The binder covers a surface of helices and loops on the putative HNH nuclease YajD from Bacillota, where several arginines lie among aromatic and other nonpolar side chains. The binder is a nanobody, numbered sequentially along its chain rather than by an antibody scheme.

Target sequence: MKIVKAFYKTTRWLKKRERILRRDEYLCQECKRFGKSTTAQTVHHIHPLEDHPEYGYENWNLISLCNPCHGSMHDRTTDELTEIGKRWKERASPPLVENSN

Starting nanobody: EVQLVESGGGLVQPGGSLRLSCAASGVTFSNYEMGWFRQAPGKGREFVATHLQGRGIDRTNYADSVKGRFTISRDNAGNSVYLQMNSLRAEDTAVYYCLFNVFSPGPEGRFYNYWGQGTQVTVSS

Predicted starting complex, target first:
Amino acid sequence: MKIVKAFYKTTRWLKKRERILRRDEYLCQECKRFGKSTTAQTVHHIHPLEDHPEYGYENWNLISLCNPCHGSMHDRTTDELTEIGKRWKERASPPLVENSN
Amino acid sequence: EVQLVESGGGLVQPGGSLRLSCAASGVTFSNYEMGWFRQAPGKGREFVATHLQGRGIDRTNYADSVKGRFTISRDNAGNSVYLQMNSLRAEDTAVYYCLFNVFSPGPEGRFYNYWGQGTQVTVSS
């Protein structure tokens, strides 16, 4: 928890966040699935930072979201991924790059 | 180039059935999500059903309004996805769109969405 707070304040993260927003054309990637063009307001870790800090800066693990869609990725009470969040995690699994050793 | 062509729409009476088909070309089916969305006149596009298959996952998901009545299926050999619609109601009237999400987790980490042209389903007595 405290390590997660420090991560988001680093210059490295702020630069990565801006790079991901530009990659995604500043559009929410969940809304895009529904044919909607909605401005993104945050960058989400598909595999949560607490579970996979080693994926914290990986482009494939990062997507731009509007605030409503970002709020729908985790259960507010348990902080666990919702079904929507789990589906993103399934879409973005790293095993497709088997030769990356 | 990815192309999706929906078919099987039409006019049907309440309680009837239709089977929608979506044929894909330009895509090698491996690890991506296929699905159906619909749009009634003057409304936004709404989720109907999706099928995610690959990477040890085989999962279907349905909107609550269609559970028990609609069944999604796919034929990877024929590059096709289907929606069997039973017990149709007037509220199911919409243009139905096929969706393919192609996931490219390489250095860019991009996700691509492809939509068909839509097929009209009208449920009316």

At the outset, the nanobody's framework aromatics rest against target F34, and its CDR1 pairs with target R33 and R91. CDR2 lies along the target from E83 to L96, while CDR3 reaches target R23, N59 and a nonpolar patch around W88.

All structures and binding changes here come from a model's assessment of each interface, not from measurement. Each mutant is compared with its parent, the best design up to that point.

## R55Y with R59N

Is the mutant with R55Y and R59N, both in CDR2, expected to bind worse? Prediction: no, about equally.

R55 lies against target S93 and L96, whereas Y55 settles against E90 and R91. N59 gives up salt bridges to target E83 and E90, but also removes a positive charge near R87, which gains a hydrogen bond from binder T50. These changes may offset one another.

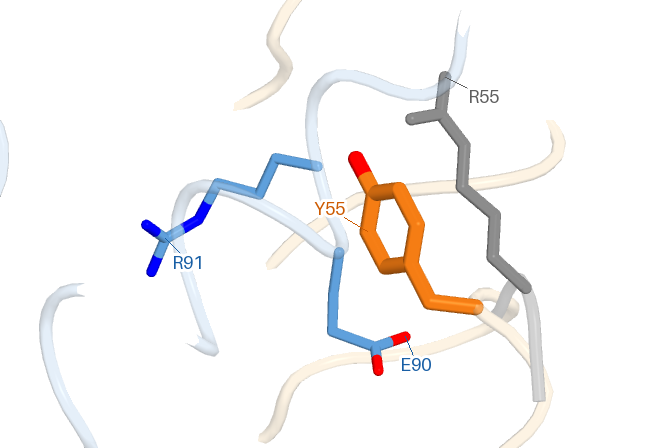
R55Y near target E90 and R91, with the old binder laid onto the new pose; in close-ups the old side chain is gray, the new one orange and target residues blue. Throughout, dashed lines are the polar contacts of just the one model drawn; the description keeps to bonds found in a majority of the models.

## R55Y with E108P

Does R55Y together with E108P in CDR3 compromise modelled binding? Prediction: yes, it does.

The parent's E108 hydrogen-bonds through its backbone to target R23, and proline could distort that stretch of loop. However, the mutant cannot be placed reliably, and neither substitution is tested alone.

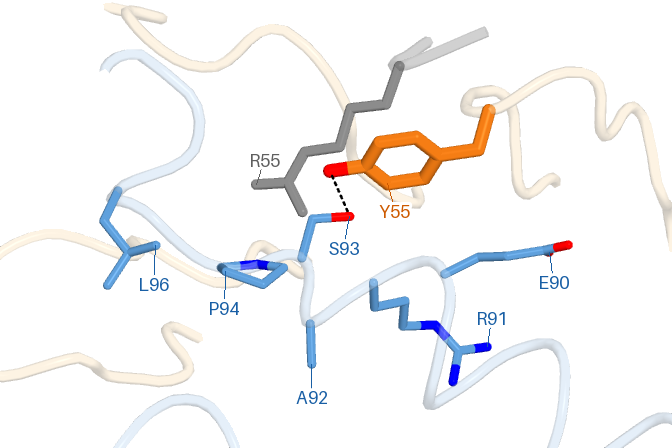
R55Y beside the target segment from E90 to L96.

## N101Y

Does N101Y in CDR3 strengthen predicted binding? Prediction: no, it stays about the same.

N101 only grazes target R33, while tyrosine packs against both R33 and R91. Binder W115 meanwhile loses its packing on target R33 and F34, and binder R110 its packing on R23, which may cancel the gain.

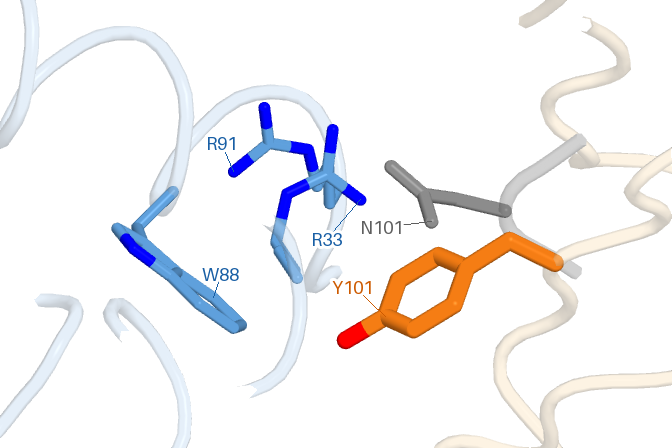
N101Y with target R33, W88 and R91.

## R59F

True or false: R59F is expected to favor binding. Prediction: false; binding is essentially unaffected.

Phenylalanine trades the salt bridges to target E83 and E90 for packing along K86, R87 and E90. The carbon stems of these charged residues can support a ring, so the parent's salt bridges appear replaceable.

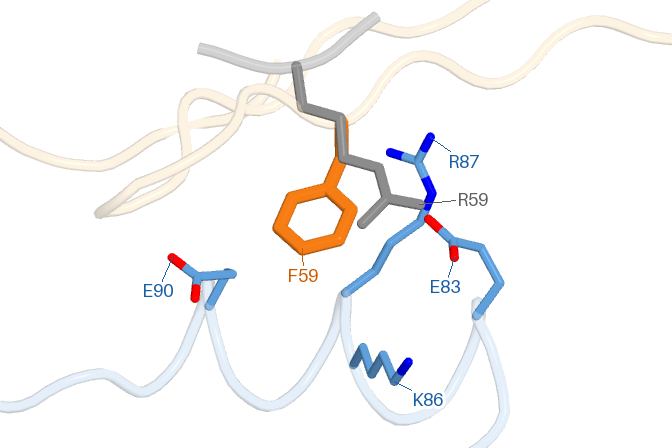
R59F with target E83, K86, R87 and E90.

## R110L

Is the computed effect of R110L in CDR3 on affinity positive, negative or null? Prediction: null.

Leucine still packs against target R23 but cannot make arginine's hydrogen bond to its backbone. Binder F111 also loses some packing. That hydrogen bond seems to contribute little.

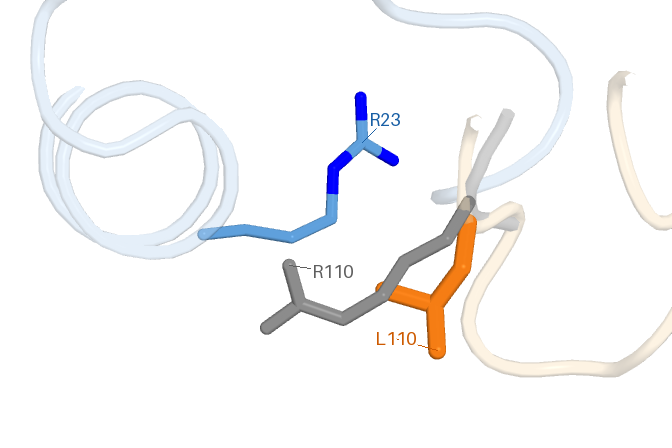
R110L beside target R23.

## N101R

Is the N101R mutant expected to bind worse than the parent? Prediction: yes, worse.

A neutral side chain at the edge of target R33 becomes a long, positive one, and no dependable pose emerges. Since bulky tyrosine is tolerated here, repulsion from target R33 and R91 is a likelier cause than size.

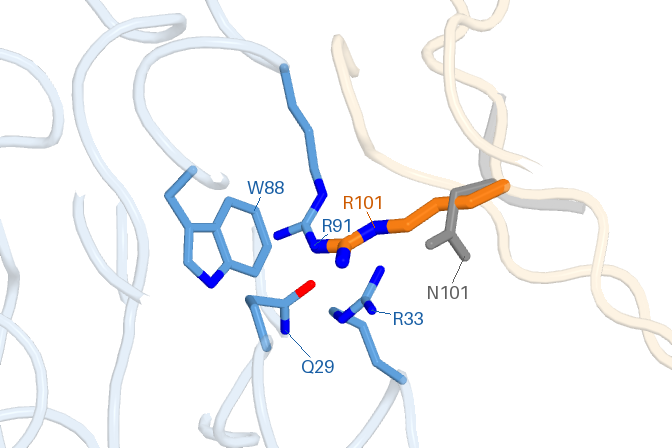
N101R laid onto the earlier design's pose, with target Q29, R33, W88 and R91.

## N113R

Does N113R in CDR3 compromise modelled binding? Prediction: yes, binding suffers.

N113 just brushes target K32 and R33, both positive. The mutant's placement is too uncertain to read contacts from, but an added arginine would plausibly be repelled.

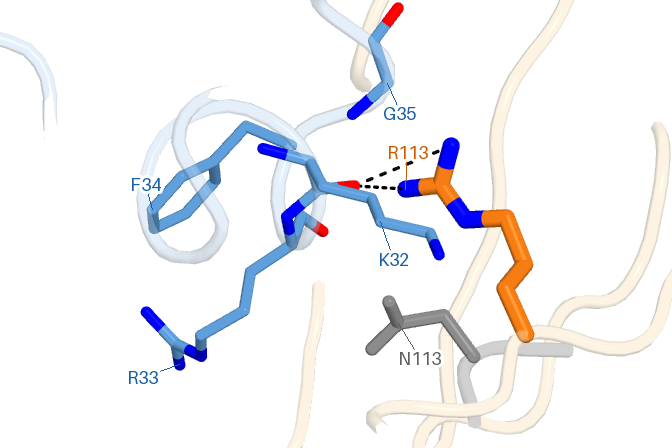
N113R near target K32, R33, F34 and G35.

## E108Q

Does E108Q strengthen predicted binding? Prediction: no, it changes little.

Glutamine removes the negative charge and keeps the backbone hydrogen bond to target R23. A bond made by the main chain can survive such a swap, and the charge looks dispensable in this parent.

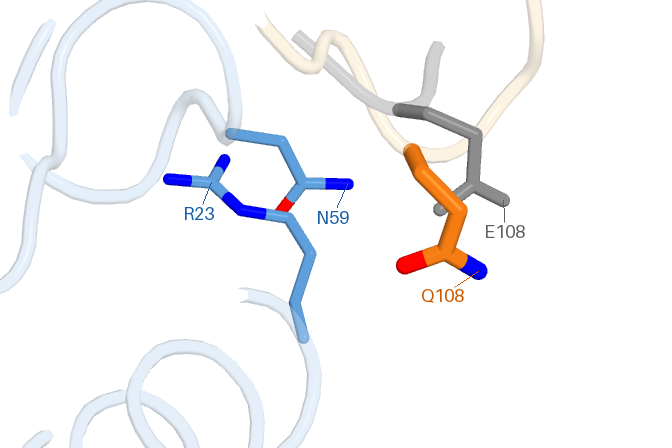
E108Q with target R23 and N59.

## N113H

True or false: N113H is expected to favor binding. Prediction: false; it leaves binding about level.

Histidine turns a glancing contact with target K32 and R33 into real packing. Binder W115 gains target G35, while binder F111 loses A92. A mostly neutral ring evidently fits, though without a net benefit.

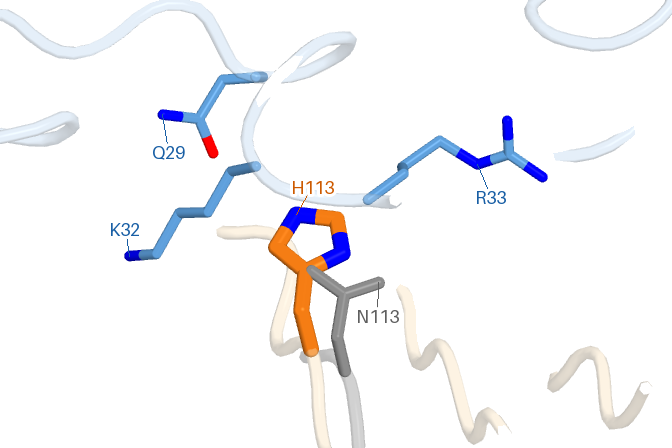
N113H with target Q29, K32 and R33.

## N101E

Is the computed effect of N101E on affinity positive, negative or null? Prediction: null.

Where asparagine hardly reaches, glutamate forms salt bridges with target R33 and R91. Binder E33 already pairs with both, so a second acid may add too little to repay the cost of shedding its water.

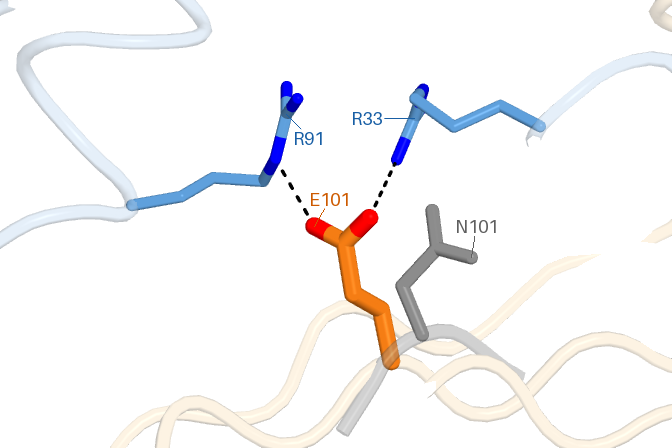
N101E with target R33 and R91.

## E33W

Is the mutant with E33W in CDR1 expected to bind worse? Prediction: yes, worse.

Tryptophan cannot keep the salt bridges from binder E33 to target R33 and R91, and the model finds no convincing arrangement for the complex. Lost charge pairing, added bulk or both could be responsible.

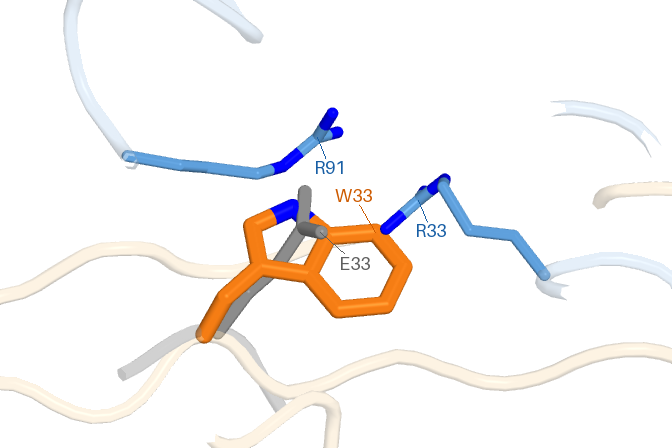
E33W laid onto the earlier design's pose, with target R33 and R91.

## R55S with G109D

Does R55S together with G109D in CDR3 compromise modelled binding? Prediction: yes, it weakens it.

Serine is probably too short to reproduce R55's packing on target S93 and L96. Aspartate adds charge and restricts the backbone where glycine skims target R23, N59 and W60. With two substitutions and an uncertain pose, the cause stays open.

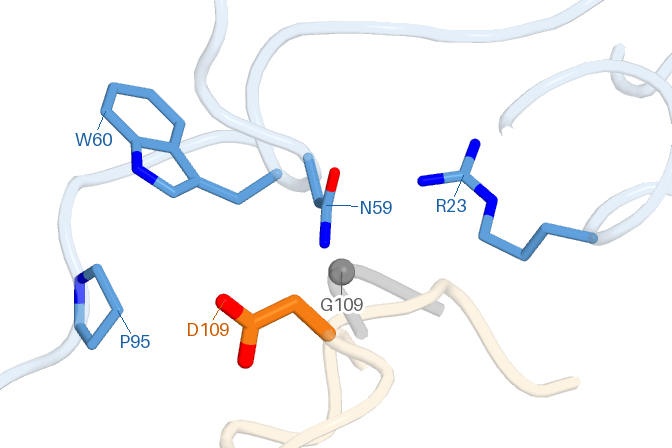
G109D with target R23, N59, W60 and P95.

## R55F

Does R55F strengthen predicted binding? Prediction: no, binding gets weaker.

A rigid ring replaces the flexible arginine lying on target S93 and L96, and no trustworthy pose results. Tyrosine is tolerated here alongside R59N, so rings are not simply excluded, and the contacts leave the difference unexplained.

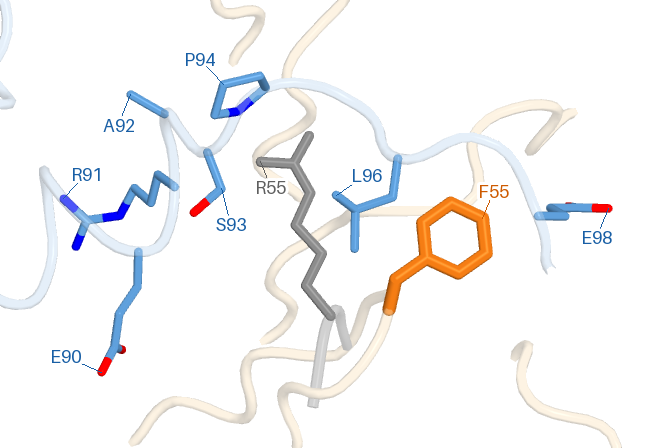
R55F beside target E90 to P94, L96 and E98.

## G54R with N113Y

True or false: G54R in CDR2 together with N113Y is expected to favor binding. Prediction: true, by a large margin.

G54 has no lasting contact, whereas R54 hydrogen-bonds to target S93 and the backbone of E90. Y113 packs on target Q29, K32 and R33 and, unlike histidine, hydrogen-bonds to Q29 and its backbone. Binder R55 and F111 lose some packing, but two largely idle positions now engage separate parts of the target. Neither substitution can be credited alone, and both carry forward in the new parent.

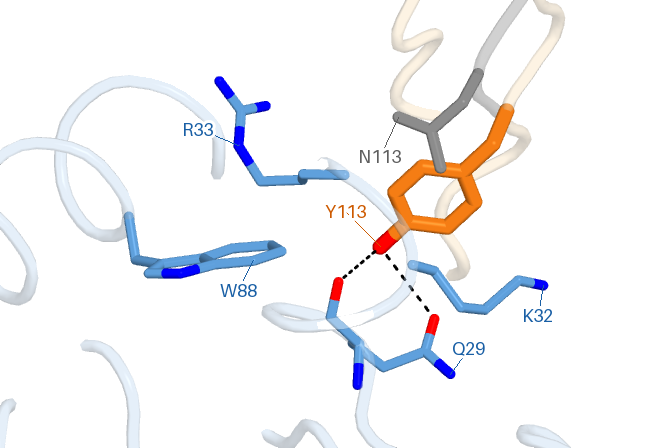
N113Y with target Q29, K32, R33 and W88.

## E108R

Is the computed effect of E108R on affinity positive, negative or null? Prediction: negative.

The backbone hydrogen bond to target R23 disappears, and R108 makes only faint contact with R23 and N59. Binder R110 also ends up near the like charge of target K32. Given glutamine's earlier tolerance, the trouble is probably positive charge near target R19 and R23.

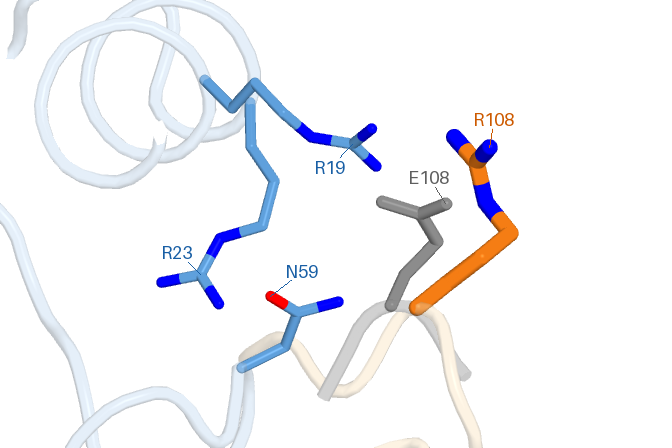
E108R with target R19, R23 and N59.

## P105Y

Is the mutant with P105Y in CDR3 expected to bind worse? Prediction: no, about equally.

Proline lightly touches target S93 and P95. Tyrosine packs on W60, P94 and P95 and hydrogen-bonds to S93. Yet binder E108 loses its backbone bond to target R23, and binder F103 leaves A92, suggesting that the loop pays elsewhere to fit the ring.

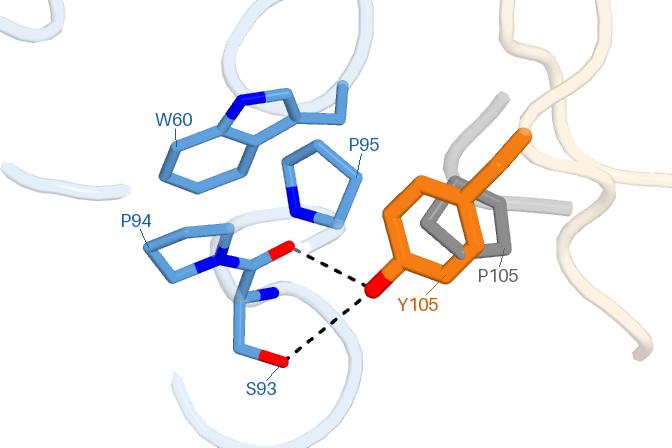
P105Y with target W60, S93, P94 and P95.

## R59E

Does R59E compromise modelled binding? Prediction: yes, severely.

In this parent, R59 packs on target E90 and forms a salt bridge with it; glutamate holds no steady contact. Binder N101 also loses a hydrogen bond to target R33, and binder Y113 its bond to the Q29 backbone. Neutral replacements are tolerated in the earlier parent, so repulsion from E90 is a better explanation than the missing salt bridge alone.

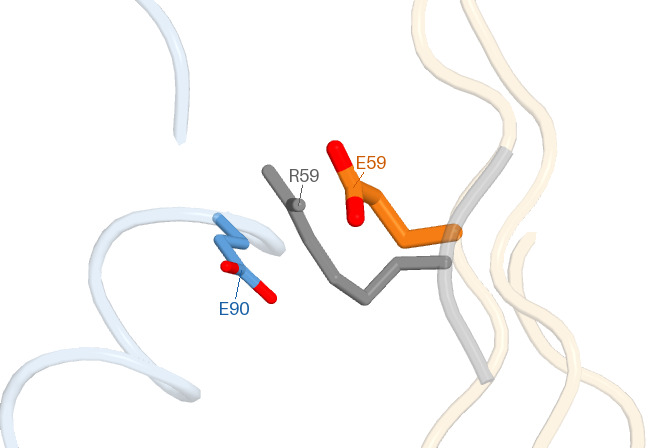
R59E near target E90.

## N101Q

Does N101Q strengthen predicted binding? Prediction: yes, it strengthens it.

The parent's N101 hydrogen-bonds to target R33. Glutamine, one carbon longer, keeps that bond and adds packing on R33, while binder R54 gains packing on target R91. Extra reach with little bulk and no charge may be what suits this site, although tyrosine and glutamate are tested only in the earlier parent. N101Q joins the parent.

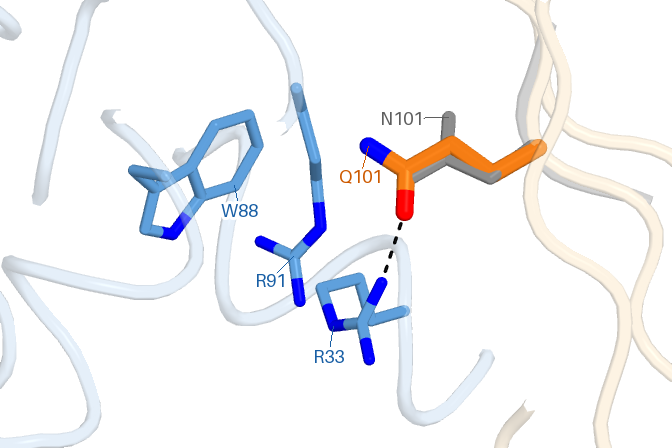
N101Q with target R33, W88 and R91.

## P107D

True or false: P107D in CDR3 is expected to favor binding. Prediction: true.

Proline's backbone hydrogen bond to target N59 is lost, and aspartate has no persistent contact, so direct contacts do not explain the gain. Binder F103 newly packs on target R91, perhaps because the loop settles differently without proline. P107D is kept.

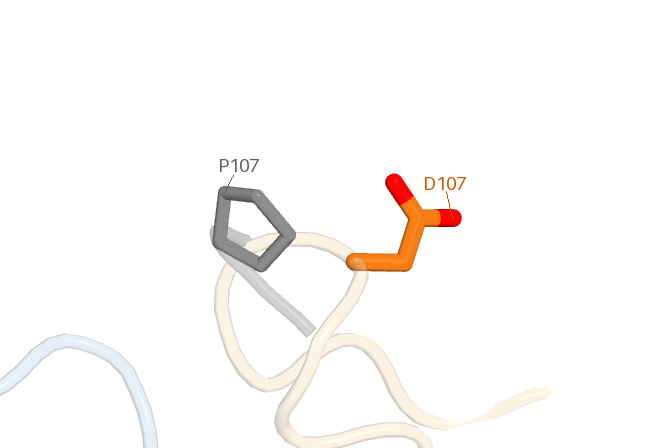
P107D, with the old binder laid onto the new pose and no target residue close enough to draw.

## What this target wants

The best design carries G54R, N101Q, P107D and N113Y. It is predicted to bind far better than the start, with a confidently modelled interface.

Final nanobody: EVQLVESGGGLVQPGGSLRLSCAASGVTFSNYEMGWFRQAPGKGREFVATHLQRRGIDRTNYADSVKGRFTISRDNAGNSVYLQMNSLRAEDTAVYYCLFQVFSPGDEGRFYYYWGQGTQVTVSS

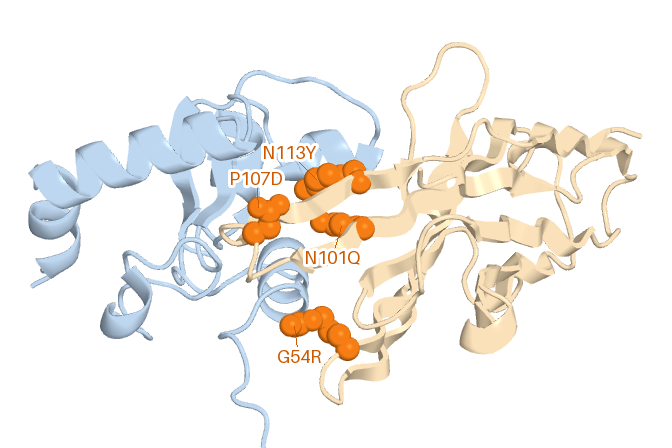
The final complex, with the target pale blue, the binder pale orange and side chains that differ from the start as orange spheres.

The predictions favor a binder that surrounds target R33 and R91 with acidic, polar and aromatic groups. Binder E33 supplies the salt bridges, and a neutral amide at 101, preferably glutamine, bonds and packs against R33. Binder F37, F47 and W115 cover target F34, while F103 and F111 meet the patch around target W60, I63, W88 and R91. These aromatics are never substituted, so their importance is inferred from contacts.

The largest predicted gain comes from a pair: arginine at binder 54, bonding to target E90 and S93, and tyrosine at 113, bonding to Q29 and lying along K32 and R33. The predictions also favor keeping arginine at binder 55, a positive or neutral side chain at 59, and aspartate over proline at 107. Binder 108 accepts glutamate or glutamine, and 105 and 110 tolerate the changes tried.

They disfavor arginine at binder 101, 108 and 113, which face positive target residues, glutamate at 59 opposite target E90, and tryptophan in place of binder E33. New contacts alone do not ensure better predicted binding, since contacts elsewhere often give way.